A protein surface that mixes opposite charges with nonpolar groups poses a double problem: a partner has to cover the nonpolar atoms without stranding a charge away from water. The helical site studied here, on a carph-isopro domain-containing protein from Reyranella sp., set acidic and basic side chains alongside tryptophan, leucine and alanine. All structures and binding outcomes below were estimated by computation, and none was measured.

Target sequence: MQTFADIIDAWESPAALADDLGEEVGTVRQWRNRNRLPDRVWKKIVEAARARGIEGVSLDVLAGIAERIAHVGRAASEAASAGQAG

Starting minibinder, 71 residues: SLEEYKEARKELEAFKKDYKDDLTEDEVERLESLHDLSGDEGLSSSFKAFLAREMHEEIKEIKERVARERQ

A model of the two together, with the target as the first chain:
């Protein structure tokens, strides 16, 4: 998995992930669209992936994705926390 | 290093106290999230280094925002 969208797409649907996280479906769709996952959900998404048998979702993988985004462009810092489609 | 990681956690907590009245709700949530993540057992050294950098960057960004608002 190389992007936050790849992580999100491992679930059957954005709604399935939203239910696992206790988030609104629209919020998860915006994260996918913007290629962002706020770090406040990282523990929950790792736990939810484990519960569903989804491999390749760990804190180190998520941090690696975040660092690749930050390295490529500075816009990542503004988008990382909120997830509004631009 | 482990010492840099522990220092970053202390700095984050001191910063929250010093800037208590200047923080937005989103900033408080982000700082609490970083602190909560940093308290987990069994974190890899690379993840700890990542968290230390994220904590310092968030503090810097908040200080810059506050400075702009006080102009």
């Amino acid at each position: 998995m190389q992007t936050f969208a790849d992580i999100i797409d491992a679930w059957e649907s954005p709604a399935a992930l939203a239910d696992d996280l206790g988030e609104e479906v629209g919020t998860v769709r915006q994260w996918r669209n913007r290629n962002r996952l706020p770090d406040r959900v990282w523990k929950k998404i790792v736990e939810a992936a484990r519960a569903r048998g989804i491999e390749g979702v760990s804190l180190d993988v998520l941090a690696g994705i975040a660092e690749r985004i930050a390295h490529v462009g500075r816009a990542a810092s503004e988008a990382a926390s909120a997830g509004q489609a631009g | 290093s482990l010492e840099e990681y522990k220092e970053a956690r202390k700095e984050l907590e001191a910063f929250k106290k010093d800037y208590k009245d200047d923080l937005t709700e989103d900033e408080v949530e982000r700082l609490e999230s970083l602190h909560d993540l940093s308290g987990d057992e069994g974190l890899s050294s690379s993840f700890k280094a990542f968290l230390a950098r994220e904590m310092h960057e968030e503090i810097k960004e908040i200080k810059e925002r506050v400075a702009r608002e006080r102009q």

The binder met the site with its second and third helices and the loop between them. A script chose the substitutions and made each mutant from the parent sequence, meaning the best design at that point. Substitutions always refer to the binder.

## Mutant 1: D36N+F50I

D36, in helix 2, grazed target K43, while F50, in helix 3, lay against target W42, A63, A66 and E67. In predicted binding, D36N+F50I was severely impaired, and it was discarded. No reliable complex emerged. Branched isoleucine may have fitted poorly where a flat ring had been, although the lost charge could also have mattered.

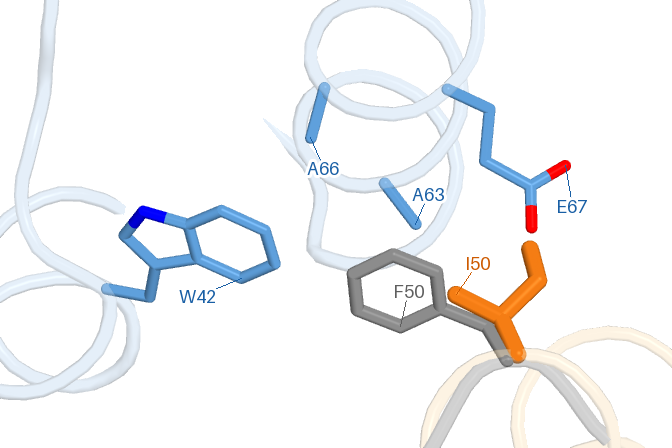
F50I is overlaid on the parent's pose beside target W42, A63, A66 and E67, with the old side chain gray, the new one orange and target residues blue. Each close-up shows one of several predicted models, with close polar atoms joined by dashes; the text follows the consensus of the predictions, so the two can differ.

## Mutant 2: R30S+S44W

R30, in helix 2, formed a salt bridge with target D39, and loop residue S44 hydrogen-bonded to target D60. Versus the parent sequence, R30S+S44W was predicted to bind far worse. Its placement was uncertain. Serine could not replace arginine's charge, and tryptophan was perhaps too bulky for the loop.

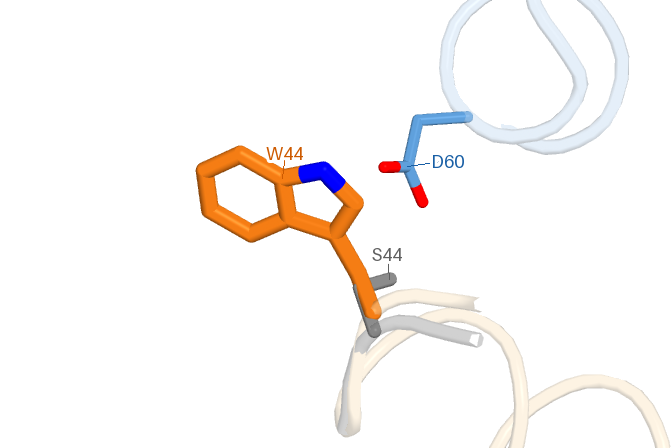
S44W is superimposed on the parent's pose near target D60.

## Mutant 3: E29H+L43F

E29, in helix 2, paired with target R40, while L43 in the loop brushed target L59. Modelled binding strength for E29H+L43F seemed far lower than for the parent sequence. Without a dependable pose, a lost ion pair could not be distinguished from crowding by the new phenyl ring.

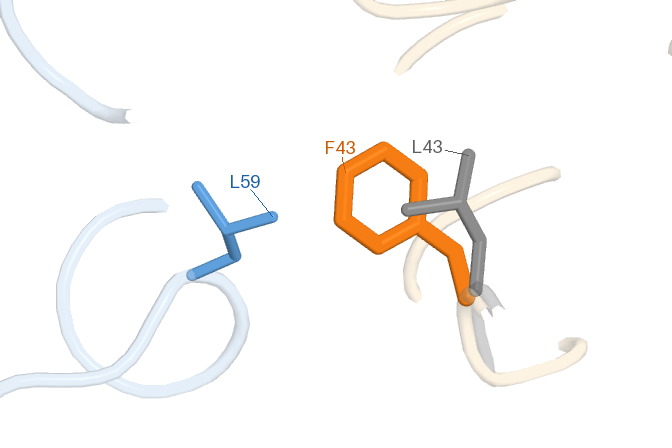
L43F is laid onto the parent's pose beside target L59.

## Mutant 4: E29Y+S44H+F47Y+F50R

E29 and S44 made polar contacts with target R40 and D60, respectively. In helix 3, F47 covered target W42, L59 and A63, adjoining the patch under F50. The computed outcome, relative to the parent sequence, was a heavy loss. No convincing arrangement was found. Placing arginine over largely nonpolar surface was one plausible cost among several.

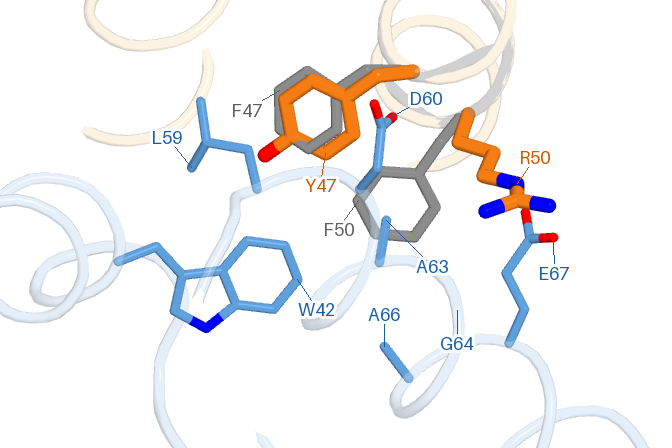
F50R and F47Y are overlaid on the parent's pose with target W42, L59, D60, A63, G64, A66 and E67.

## Mutant 5: D40E+F50H

Loop residue D40 formed a salt bridge with target K43, and F50 rested on the patch around target A63. Predicted binding was impaired in D40E+F50H. The new contacts could not be assigned. Glutamate kept the charge but lengthened its reach, histidine offered a smaller, more polar ring, and either might have disturbed the fit.

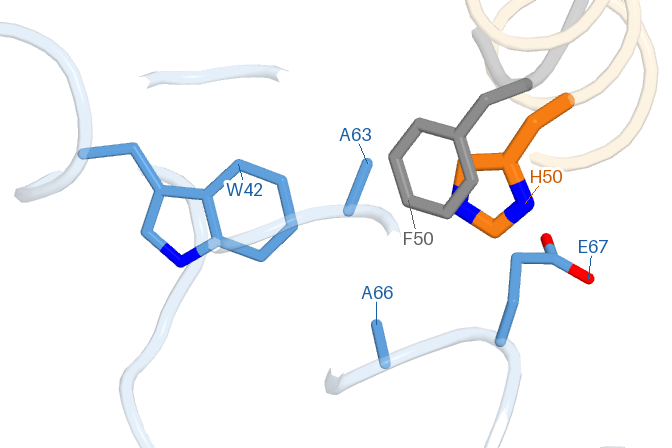
F50H is shown with target W42, A63, A66 and E67.

## Mutant 6: E29M+R30N

Binder neighbours E29 and R30 complemented the charges of target R40 and D39. Against the parent sequence, E29M+R30N was expected to bind much worse. The model settled on no trustworthy pose. Both replacements were neutral, so weaker electrostatic attraction was a reasonable explanation, though neither could be singled out.

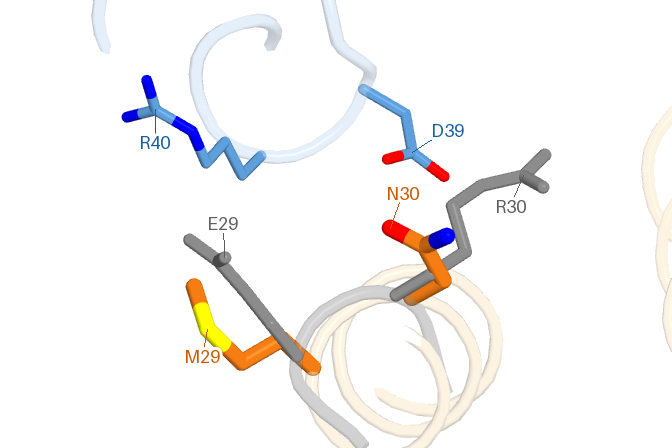
R30N and E29M appear with target D39 and R40.

## Mutant 7: S33D+F50L

S33, in helix 2, hydrogen-bonded to target D39 and the backbone of target R40, while F50 spanned the patch from target W42 to E67. Computed affinity for S33D+F50L appeared far below that of the parent sequence. The geometry remained unresolved. The new aspartate may have repelled target D39, and leucine lacked the ring's broad face.

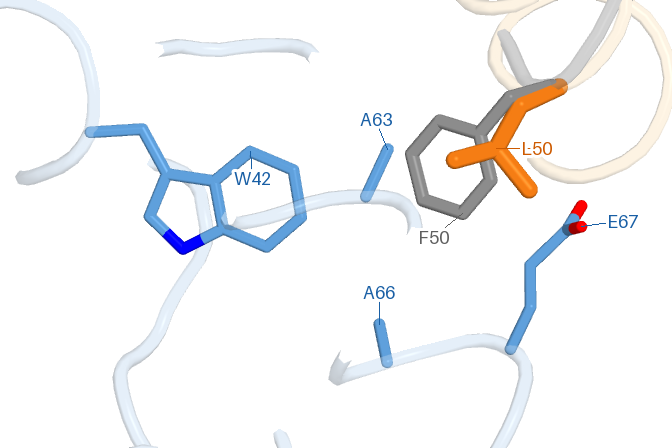
F50L is superimposed on the parent's pose with target W42, A63, A66 and E67.

## Mutant 8: E29K+R30E

These substitutions reversed the binder charges that had paired with target R40 and D39. With the parent sequence as the comparison, the predicted result was a large loss. No secure pose was obtained, but in the old orientation each new side chain would probably have faced a like charge.

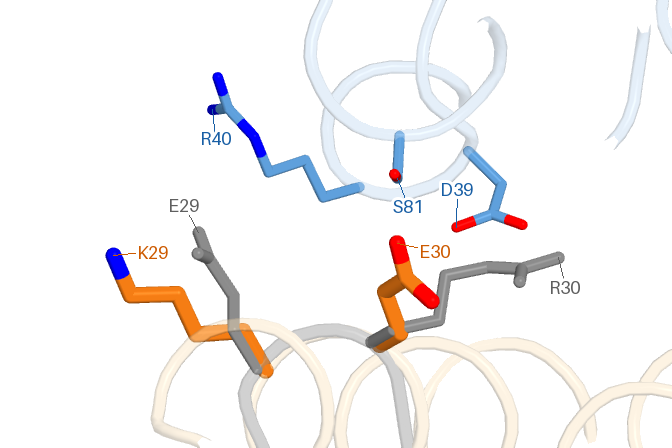
R30E and E29K are laid onto the parent's pose with target D39, R40 and S81.

## Mutant 9: F47D+F50M

Both binder phenylalanines touched target W42 and A63. In modelled binding, F47D+F50M was greatly impaired. The binder could not be placed with confidence. Removing water from a carboxylate near nonpolar surface was a likely penalty, and flexible methionine may have been a poor substitute for a rigid ring.

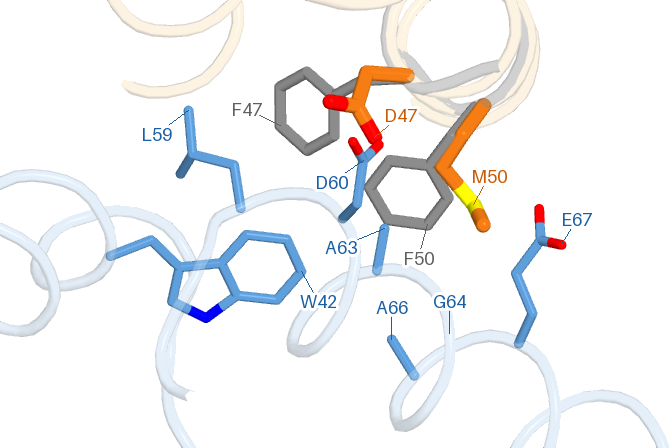
F50M and F47D are overlaid on the parent's pose with target W42, L59, D60, A63, G64, A66 and E67.

## Mutant 10: E29V+L37S

E29 bridged to target R40, and L37, farther along helix 2, leaned on target D39 and K43. Versus the parent sequence, E29V+L37S was computed to bind far more weakly. No reliable contacts could be read. Small, polar serine may have left a packing gap, with valine's share of the loss unknown.

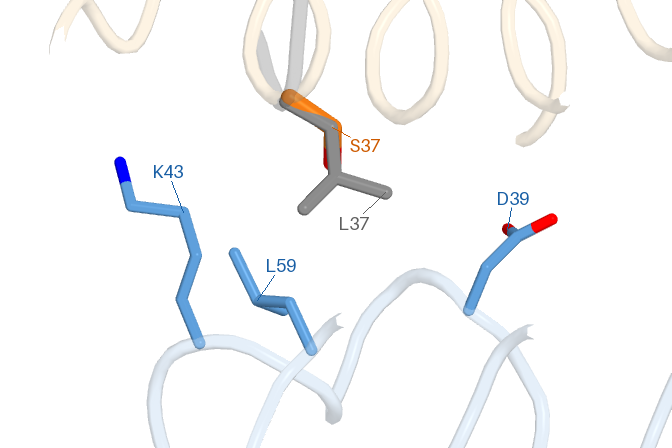
L37S is superimposed on the parent's pose near target D39, K43 and L59.

## Mutant 11: R30Q+L37A

R30 and L37 both met target D39, with the leucine also reaching target K43. Predicted binding strength for R30Q+L37A fell well below that of the parent sequence. The complex was poorly defined. Glutamine removed a charge and alanine removed nonpolar bulk, either of which could have loosened the hold of helix 2.

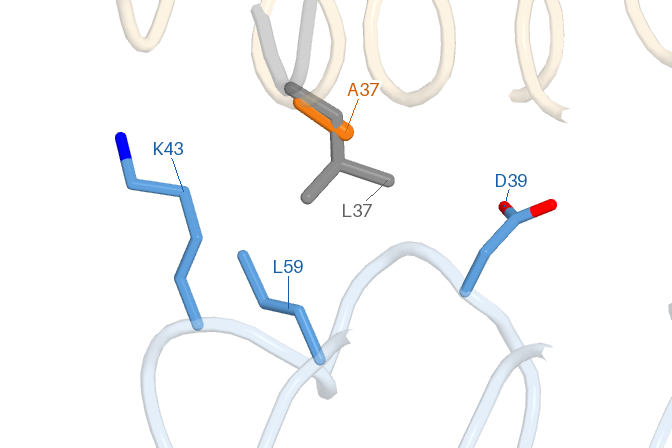
L37A is laid onto the parent's pose near target D39, K43 and L59.

## Mutant 12: D40T+L43F

In the binder's loop, D40 paired with target K43 and L43 lightly touched target L59. The modelled outcome for D40T+L43F was a steep loss against the parent sequence, which was still the starting design. No credible pose emerged. A branched threonine or a larger ring might have distorted the loop.

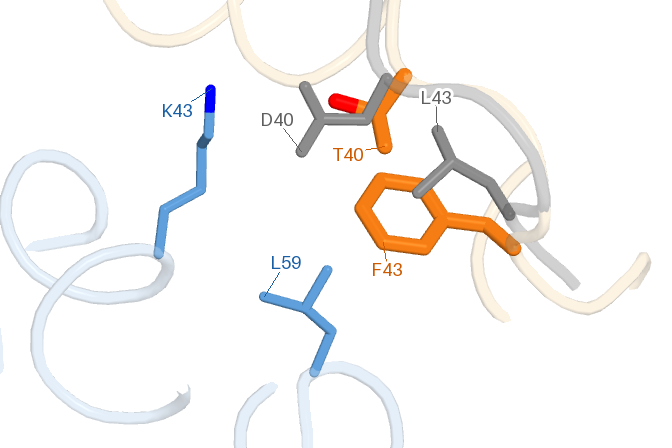
D40T and L43F are overlaid on the parent's pose with target K43 and L59.

## Mutant 13: S33T+F47A

S33 hydrogen-bonded to target D39 and the backbone of target R40, while F47 lay across target W42, L59 and A63. In predicted binding, S33T+F47A was improved, and it became the parent sequence.

T33 now rested against target D39, and A47 against target D60. Elsewhere, binder L37 gained contact with target W42, and binder D40 and L43 settled onto target L59. Binder D40 gave up its salt bridge to target K43, and binder S46 its hydrogen bond to target D60. Removing the ring may have let helix 2 and the loop approach the nonpolar surface, although the substitutions were not tested separately.

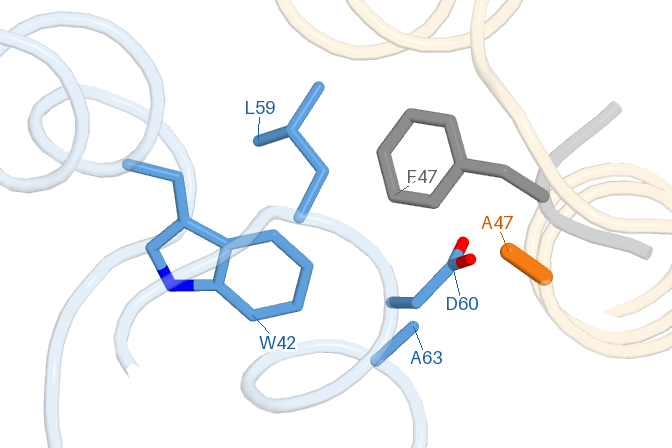
F47A is shown with target W42, L59, D60 and A63.

## Mutant 14: F15L+A52Q

Neither F15, in helix 1, nor A52, in helix 3, had a persistent contact with the target. Compared with the parent sequence, F15L+A52Q was predicted to bind better, and both substitutions were carried forward.

The new residues also stayed off the interface, but binder L51 gained contact with target W42, and binder R30 lost its packing against target D39 while keeping the salt bridge. A shift among the binder's helices was possible, but the contacts did not establish a cause.

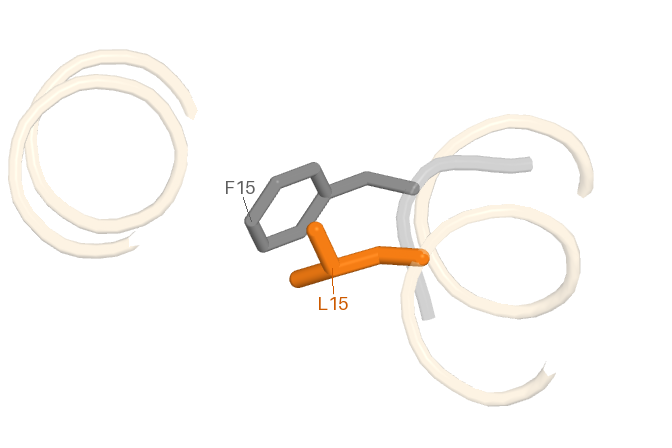
F15L is shown, with no target residue near enough to draw.

## Mutant 15: L37V+S44A+S46K+A47M

L37 by now touched target D39, W42, K43 and L59, and S44 hydrogen-bonded to target D60. In helix 3, S46 skimmed target E67, and A47 lay only loosely against target D60 and A63. Expected affinity for this mutant was far lower than for the parent sequence. Its pose was indeterminate. Shortening the leucine, deleting the S44 hydroxyl and restoring bulk at position 47 were all plausible causes.

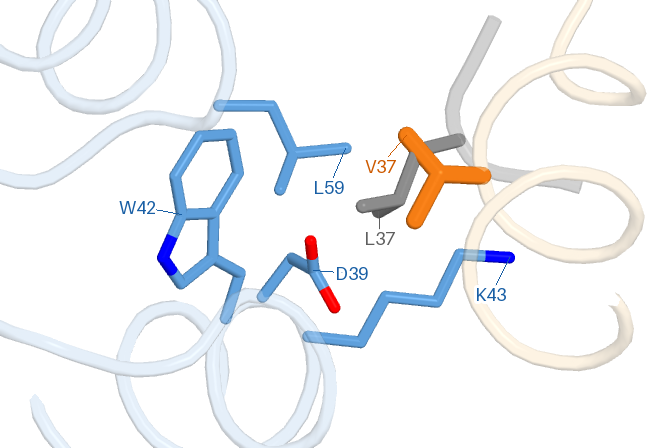
L37V is superimposed on the parent's pose with target D39, W42, K43 and L59.

## Mutant 16: L34H+D36Q+D40L+F50Y

In helix 2, L34 lay against target D39 and D36 formed a salt bridge with target K43. D40 touched target L59, and F50 covered target A66 and E67. Relative to the parent sequence, the computed outcome was a major loss. No dependable complex was obtained. Neutralizing D36 may have contributed, but its effect could not be separated from altered packing at the other positions.

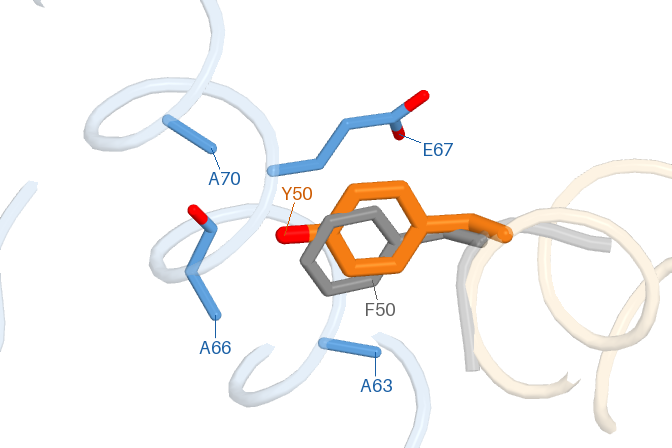
F50Y is laid onto the parent's pose with target A63, A66, E67 and A70.

## Mutant 17: R30E+L34A

R30 and L34 converged on target D39, the first through a salt bridge and the second through packing. Modelled binding was severely impaired in R30E+L34A. Both E30 and A34 made only glancing contact with that aspartate, suggesting that charge attraction and close fit had been lost together.

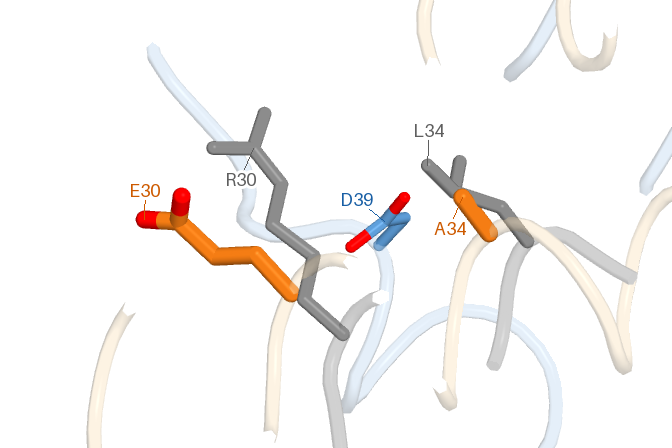
R30E and L34A appear beside target D39.

## Mutant 18: Y5F+D22E+G42K+E61K

Y5 in helix 1, D22 in a loop and E61 in helix 3 had no lasting target contacts, while loop residue G42 just reached target D60. Versus the parent sequence, the mutant was expected to bind better, and it became the new parent. None of the new side chains engaged the target consistently, so the contacts left the gain unexplained. An effect on the fold or the overall charge was conceivable.

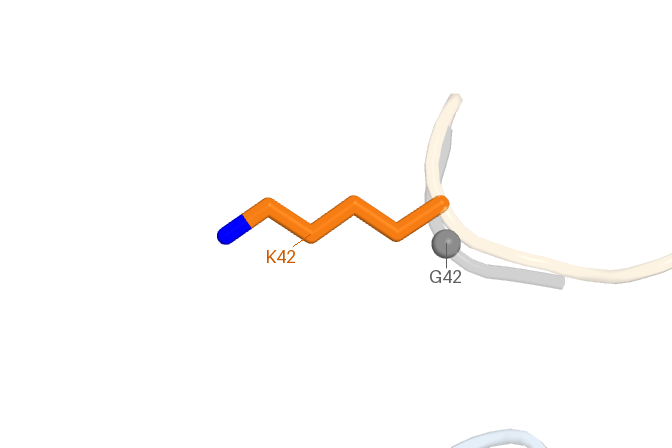
G42K is shown, with no target residue close enough to include.

## Mutant 19: E3K+R30E

E3, in helix 1, made no regular contact with the target, whereas R30 still paired with target D39. Predicted binding strength for E3K+R30E seemed lower than for the parent sequence, which was retained. K3 remained off the interface, E30 put a negative charge near target D39, and binder L34 lost its packing there. Repulsion between the carboxylates was the likeliest reason, consistent with the other mutants carrying R30E.

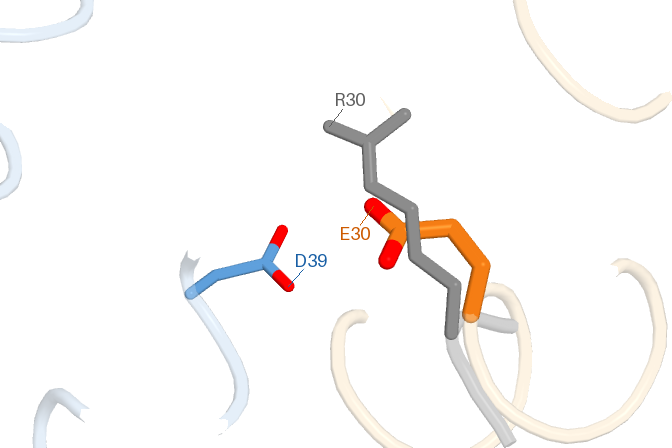
R30E is shown next to target D39.

## The resulting design

The best design overall was mutant 18, which carried Y5F+F15L+D22E+S33T+G42K+F47A+A52Q+E61K. It was predicted to bind far better than the starting design, and its interface was modelled with confidence.

Final sequence: SLEEFKEARKELEALKKDYKDELTEDEVERLETLHDLSGDEKLSSSAKAFLQREMHEEIKKIKERVARERQ

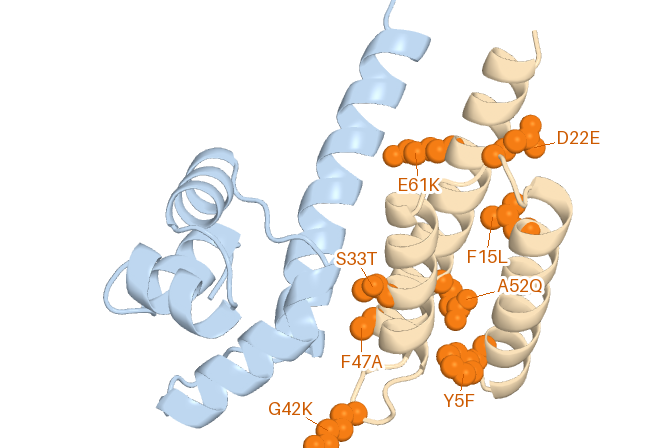
The whole final complex is shown with the target pale blue, the binder pale orange and the side chains that differ from the start as orange spheres.

The predictions favored nonpolar packing supported by matched charges. Binder L37 reached target W42 and L59 as well as D39 and K43, assisted by binder L51 on the tryptophan and binder D40 and L43 on the leucine. A phenyl ring at binder position 50 covered target A66 and E67. Small alanine at position 47, introduced together with threonine at 33, was preferred to the original pair, even though some polar contacts were surrendered.

For the charged groups, the favored binder offered target D39 a positive R30, with T33 and L34 packed alongside. It met target K43 with an acidic D36, target D60 with a small hydrogen-bonding S44, and target E67 with a basic R53. Binder L51 and R53 were never varied, so their roles rested on the modelled contacts alone.

Every mutant that replaced binder R30, L37, S44 or F50 had weaker predicted binding, as did those altering E29, L34, D36, D40 or L43, though always in company with other substitutions. Within that limit, the predictions argued against an acid facing target D39, a shorter side chain at binder position 37, a bulky ring at 43 or 44, and giving up the phenylalanine at 50.